The target was a YdhG-like domain-containing protein from Bacillota.

Target sequence: MSPIEEYIKNAPKNQQEMLNSMYYLLKNELCDANEKISYGMPTFYLDENIVHFAGMKNHLGFYPTPGPIAEFSIQLKDYKTSKGAIQFPYDQKLPEDLIKSIITFRKQEILNGKSSD

Starting minibinder: MSAAEREMRSQLSKLFGLQDLDERTPADREVIVWFAHDAARELGLDLSEEQLRRIVAEVGRAARAEHERRQ

Co-folded model of the target and the binder:
Amino acid sequence: MSPIEEYIKNAPKNQQEMLNSMYYLLKNELCDANEKISYGMPTFYLDENIVHFAGMKNHLGFYPTPGPIAEFSIQLKDYKTSKGAIQFPYDQKLPEDLIKSIITFRKQEILNGKSSD
Amino acid sequence: MSAAEREMRSQLSKLFGLQDLDERTPADREVIVWFAHDAARELGLDLSEEQLRRIVAEVGRAARAEHERRQ
């Protein structure tokens, strides 16, 4: 059982549905990546960390790094965001197509500009 | 130290583990700041990004020092 699956099993029951939805979406989109818990948070990584997420009291916190958030700011207008964080409230469905787009962009960042060469 | 700072230190202290003590890249540490900012907004804590960065650094140093004492 992966450490992320264990994290989700130990999360409050009201968070587990969305945490599982995010986990399997990421697992499918990042099928070549490894999984770990970093700073207490589910993390997908290869040579470097790709994305993190966490169960917060009233939302799932998604942390794809600042680049994707800046790139998709128009599409994210209805979500609470900061430089490196997006909030997904538990009483709404995850915007799966938008998240897939964010992940595709993040993968390209890592491939093309790993260390801002 | 303000009540908001004490509350944030409490939240962050729950997160640091041995694996996090070995993280060395700036990008790895930045996610804690993003988490802390996210948590502050949800909990209604009045903390600036600069204050959050200071608290994250202080909690990380305390966790490292505690780990070293146990060695």

All structures and outcomes described here were computed predictions, not measurements.

## Variant 1: D20Y and D38E

D20Y with D38E was far inferior by the score to the starting design, which remained the parent sequence. In the binder, loop residue D20 had hydrogen-bonded to the backbone of target Y39, and D38 in helix 2 to target H59, Y63 and Q87. The variant could not be placed reliably on the target. The longer glutamate may have overshot those three partners, but either substitution could have been responsible.

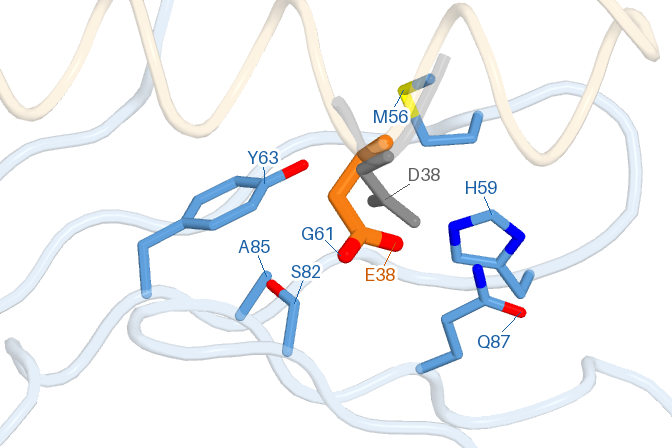
D38E laid onto the parent's pose near target H59, Y63 and Q87, with the old side chain gray, the new one orange and target residues blue. The close-ups each come from a single predicted structure, whose polar contacts are dashed; the text goes by what most predictions agree on, which may be fewer bonds.

## Variant 2: D20G and D38T

The score rated D20G plus D38T far inferior, and no dependable complex emerged. Glycine removed the side chain that had rested against target Y39, while threonine replaced the carboxylate facing target H59, Y63 and Q87 with a neutral, branched group. Probably at least one of the two aspartates had a specific chemical role.

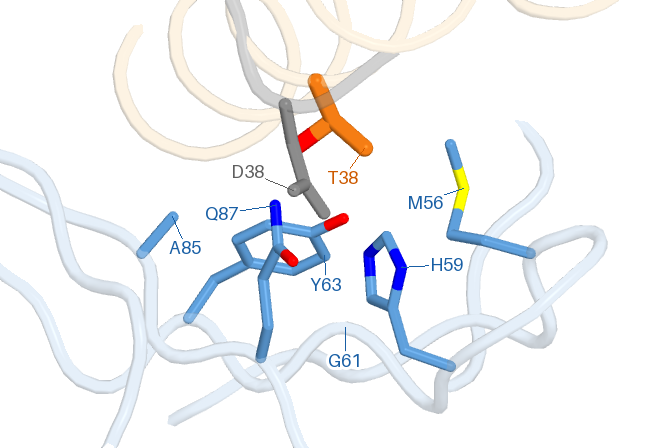
D38T overlaid on the parent's pose, with target H59, Y63 and Q87.

## Variant 3: F16Y and F35Y

Combining F16Y in helix 1 with F35Y in helix 2 left the score about level, so neither was kept. Binder Y16 still lay against target Y39. Binder Y35 retained target M41, M56 and Y63 and added A54, while binder D28 gained contact with target Y39. Preserving the aromatic rings apparently preserved the packing, with no net benefit from the hydroxyls.

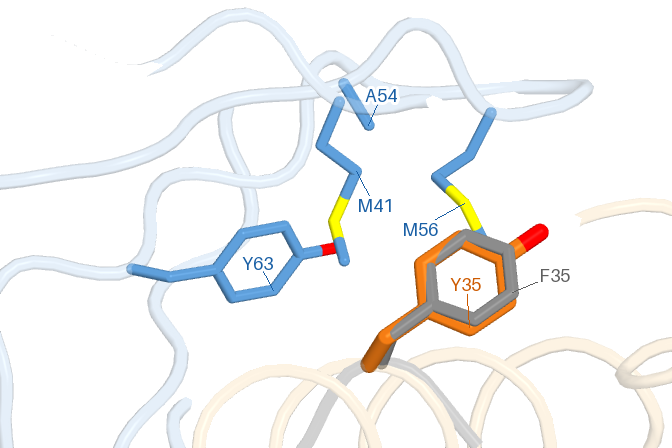
F35Y among target M41, A54, M56 and Y63.

## Variant 4: L15M and R29W

L15M with R29W was roughly equal to the parent sequence by the score and was not adopted. In helix 1, binder M15 leaned on target Y39, whereas L15 had made a backbone hydrogen bond with target G40. In helix 2, binder R29 had only grazed target Y39, and W29 found no lasting partner. Binder D20 and E23 lost their contacts with target Y39 as binder Q19 took over the hydrogen bond, suggesting that the loop could meet this tyrosine in several ways.

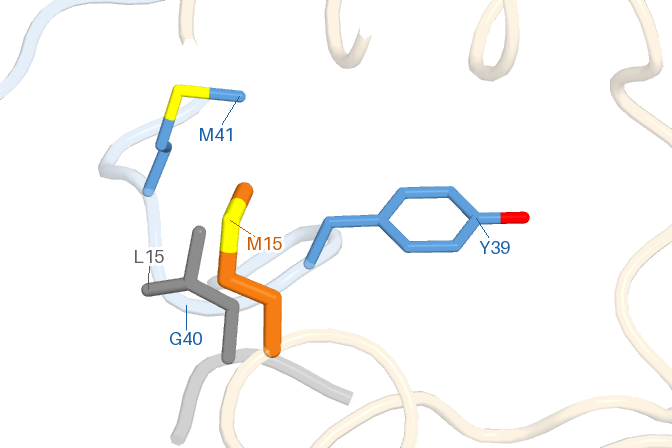
L15M beside target Y39, G40 and M41.

## Variant 5: Q19W and D38N

Q19W together with D38N proved far inferior by the score, with no trustworthy binding arrangement. Binder Q19, in the loop, had only brushed target K36 and I37. Asparagine kept the approximate size of binder D38 but lost its charge and exchanged an acceptor for a donor. That could have upset the bonds to target H59, Y63 and Q87, although the bulky tryptophan may also have interfered.

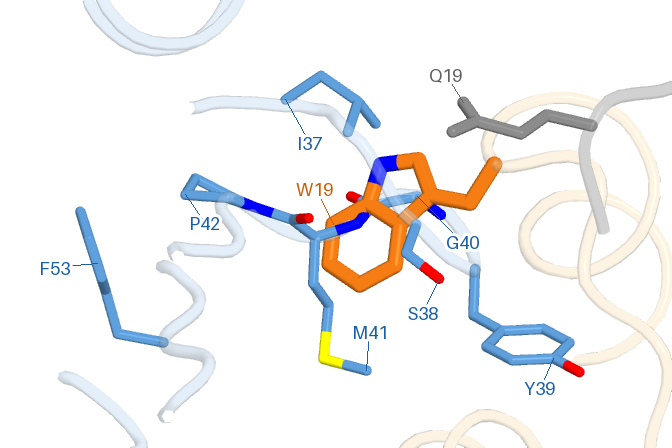
Q19W laid onto the parent's pose near target I37, S38 and Y39.

## Variant 6: D20Y and W34R

The variant carrying D20Y and W34R was far inferior by the score, and its position on the target was uncertain. Binder W34, in helix 2, had covered target Y63, T65, P66 and G84. A flexible, charged arginine was plausibly a poor replacement for that broad ring, but its effect could not be separated from the loop substitution beside target Y39.

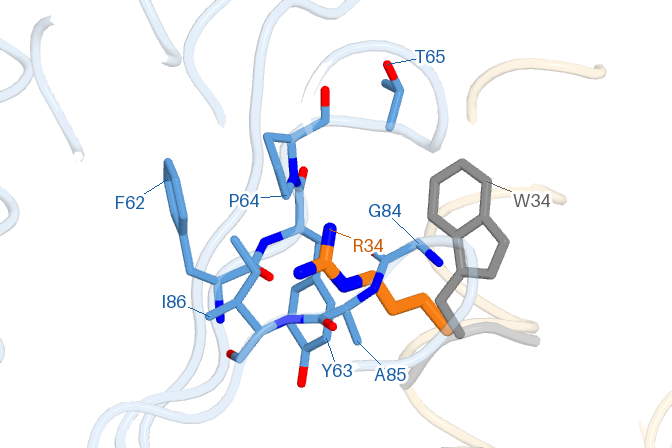
W34R overlaid on the parent's pose, with target Y63, T65 and G84.

## Variant 7: D20Q and E42F

Pairing D20Q with E42F gave a design far inferior by the score. Binder E42, in helix 2, had hydrogen-bonded to target H59 and the backbone of target K57 and N58, which a phenylalanine side chain could not do. That loss was a reasonable explanation, but no reliable complex was predicted, and D20Q also altered a partner of target Y39.

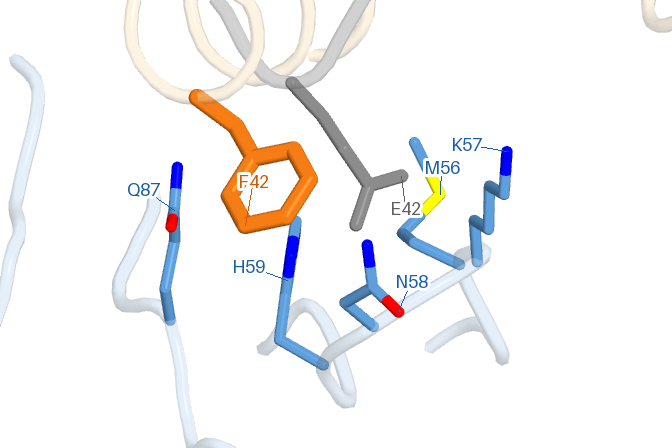
E42F near target K57, N58 and H59.

## Variant 8: L15Y and E23L

By the score, L15Y plus E23L was far inferior, and the binder had no convincing placement. Leucine could not reproduce the salt bridge from binder loop residue E23 to target K36, or its hydrogen bond to target S38. Tyrosine may also have been too large where binder L15 had approached target G40.

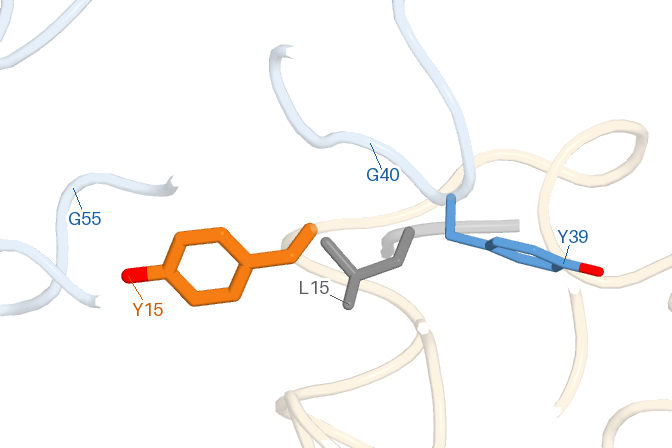
L15Y laid onto the parent's pose beside target Y39, G40 and G55.

## Variant 9: E42Q

E42Q alone was inferior by the score. The glutamine kept hydrogen bonds to target H59 and the K57 backbone and touched target M56, but lost target N58. Farther along the helix, binder V31 lost contact with target M41 and Y63, and binder W34 with target Y63. Since the side chain's size hardly changed, the carboxylate itself seemed to help seat helix 2.

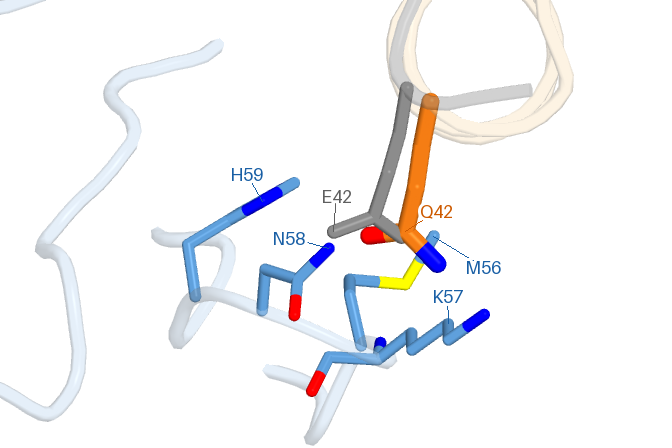
E42Q with target M56, K57, N58 and H59.

## Variant 10: D38E

On its own, D38E was far inferior by the score. The charge was unchanged, yet one extra methylene left the binder without a dependable fit. The site formed by target H59, Y63 and Q87 therefore appeared to need a carboxylate at aspartate's reach. This substitution was enough to account for variant 1, though that did not show D20Y to be harmless.

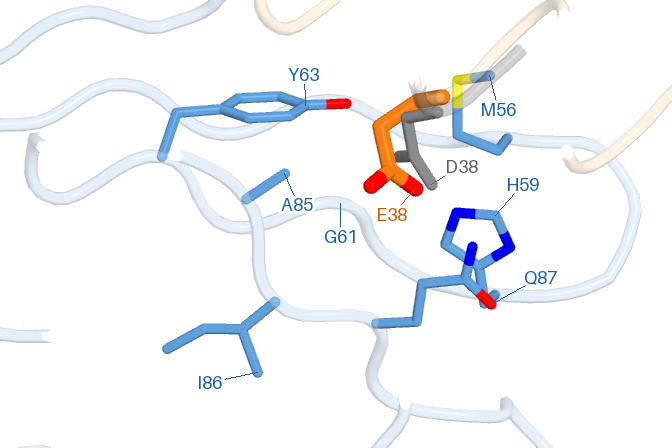
D38E overlaid on the parent's pose among target H59, Y63, A85 and Q87.

## Variant 11: R41M

R41M was superior by the score, and this variant became the parent sequence. In helix 2, binder R41 had hydrogen-bonded to the backbone of target T81; methionine instead nestled against target T81, S82 and Q87. Binder D38 gained contact with target A85 and binder D28 with target Y39, while binder D22 replaced D20 as a hydrogen-bond partner of that tyrosine. A flexible, uncharged side chain probably suited this lysine-flanked patch better than a positive one.

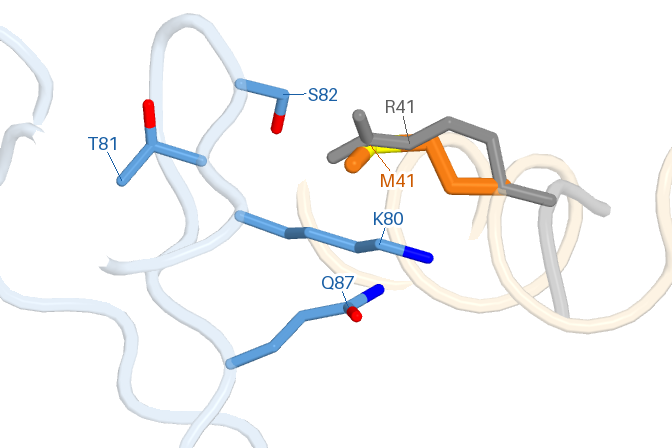
R41M beside target K80, T81, S82 and Q87.

## Variant 12: F35P

Against the new parent sequence, F35P was inferior by the score. Binder F35 had contacted target M41 and M56, whereas proline touched target M41 and Y63. Binder F16 picked up target M56, but the binder's own M41 lost target T81. Proline's smaller surface and its tendency to distort helices could both have contributed.

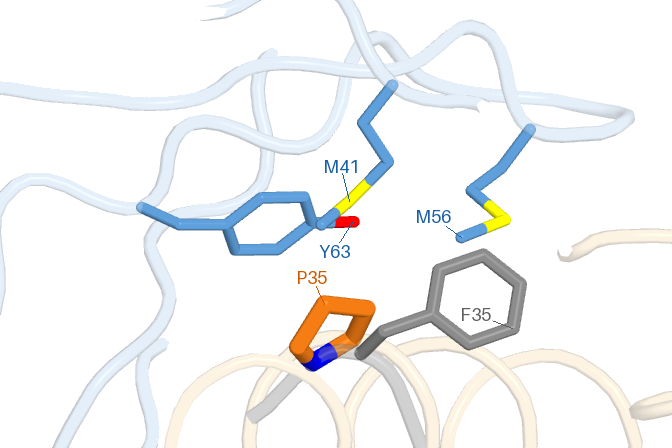
F35P with target M41, M56 and Y63.

## Variant 13: D28I and D38T

D28I combined with D38T came out far inferior by the score and yielded no credible complex. Both removed a negative charge from helix 2, where binder D28 had touched target Y39 and binder D38 had bonded to target H59, Y63 and Q87. The earlier D38 variants made D38T the likelier cause, though it was not isolated.

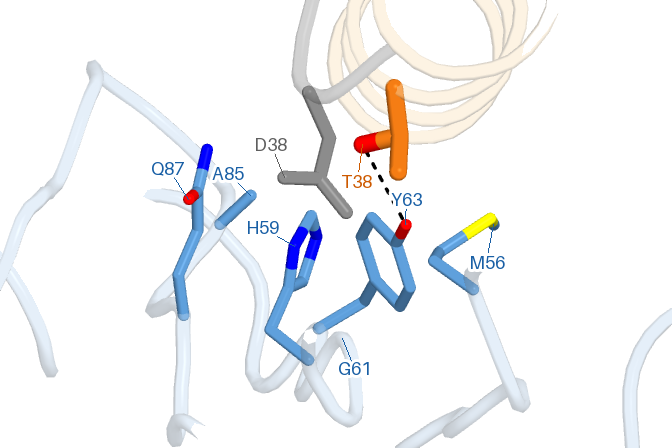
D38T near target H59, Y63, A85 and Q87.

## Variant 14: V31F and E42V

With V31F and E42V, the design was far inferior by the score, and its docking was unresolved. Binder V31, in helix 2, had fitted against target Y39, M41 and H52, where phenylalanine may have been too bulky. Valine also could not supply the bonds from binder E42 to target K57, N58 and H59.

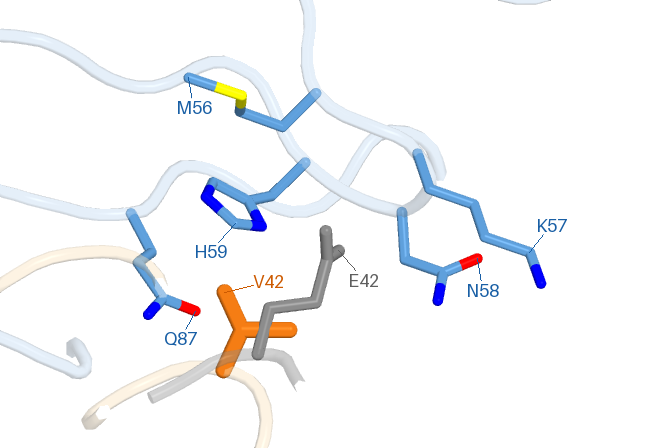
E42V beside target K57, N58 and H59.

## Variant 15: I32M and W34Y

The score rated I32M plus W34Y superior, and both joined R41M in the parent sequence. In helix 2, binder M32 lay against target Y39, as isoleucine had. Binder Y34 kept target P66 and G84 but lacked tryptophan's contacts with target Y63 and T65, and binder D22 lost its bond to target Y39. These contacts did not explain the gain, and neither substitution could be credited alone.

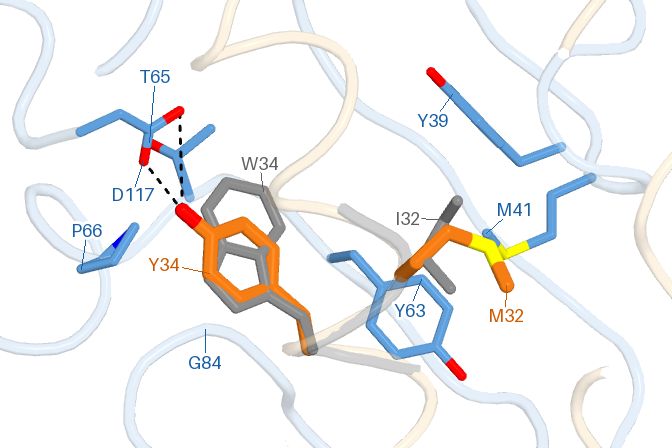
W34Y and I32M with target Y39, Y63, T65, P66 and G84.

## Variant 16: R24E and E49D

R24E with E49D was superior by the score, and both were carried forward. Binder loop residue R24 had lacked a stable partner, but E24 touched and hydrogen-bonded to target Y39. In helix 3, binder D49 settled against target K83, which E49 had only skimmed. Binder L15 gained target Y39 and M41, and binder L18 gained target G40, although binder V31 lost target Y63 and binder E42 its bond to target K57. Fuller packing around target Y39 or attraction to target K83 might have supplied the benefit.

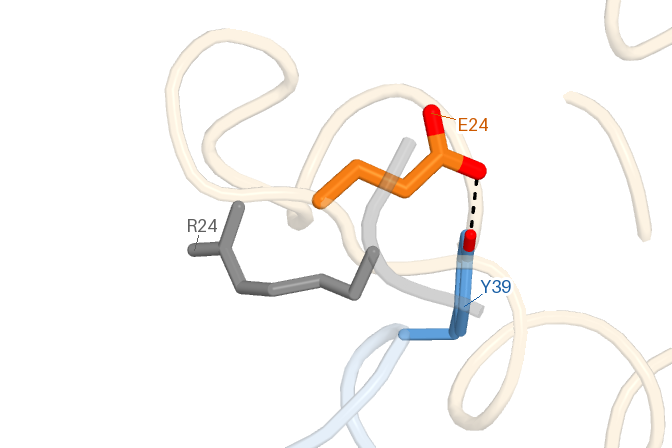
R24E beside target Y39, with the old binder laid onto the new pose.

## Variant 17: L15I and F35D

L15I alongside F35D was far inferior by the score, with no reliable placement, so the parent sequence stood. Aspartate put a charge where binder F35 had met the largely nonpolar target M41, M56 and Y63, probably at a cost in desolvation. Isoleucine's different branching may also have disturbed the fit against target Y39, G40 and M41.

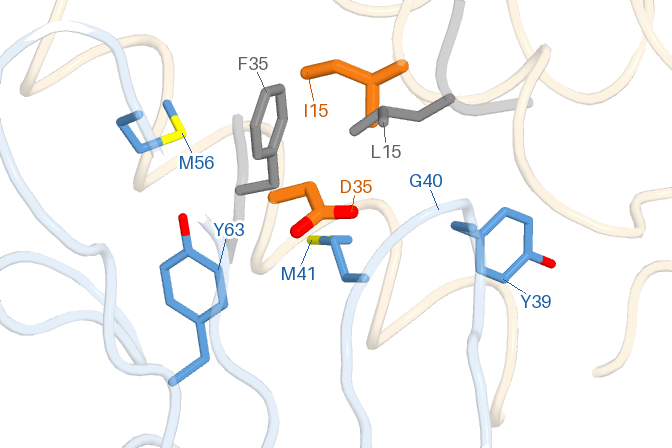
F35D and L15I laid onto the parent's pose near target Y39, G40, M41, M56 and Y63.

## The resulting design and its lessons

The best design was variant 16, carrying R24E, I32M, W34Y, R41M and E49D. It was far superior to the start by the score, and its interface was predicted with confidence.

Final sequence: MSAAEREMRSQLSKLFGLQDLDEETPADREVMVYFAHDAAMELGLDLSDEQLRRIVAEVGRAARAEHERRQ

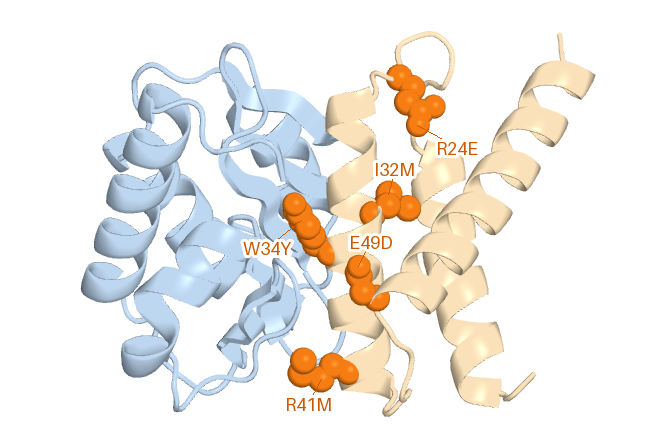
The whole final complex, with the target pale blue, the binder pale orange and side chains that differ from the start as orange spheres.

The predictions favored an interface carried by binder helix 2, with two acidic anchors. The clearest was D38, bonded to target H59, Y63 and Q87: every variant that replaced it was far inferior. The other was binder E42, facing target N58 and H59, where even glutamine was inferior.

Around these, the favored binder had a compact V31 against target M41 and H52, an aromatic ring at position 34 over target P66 and G84, and another at 35 against target M41, M56 and Y63. Methionine was preferred to arginine at binder position 41, beside target T81 and S82. Binder L15, F16, Q19, E24, R29 and M32 surrounded target Y39, whose loop partners could vary, and binder D28 and D49 met target K36 and K83, respectively.

The predictions argued most directly against lengthening binder D38, neutralizing E42 or putting proline at 35. Less certainly, because these substitutions came in pairs, they disfavored charge at binder positions 34 and 35, large rings at 15, 19 and 31, and replacing D20 or E23.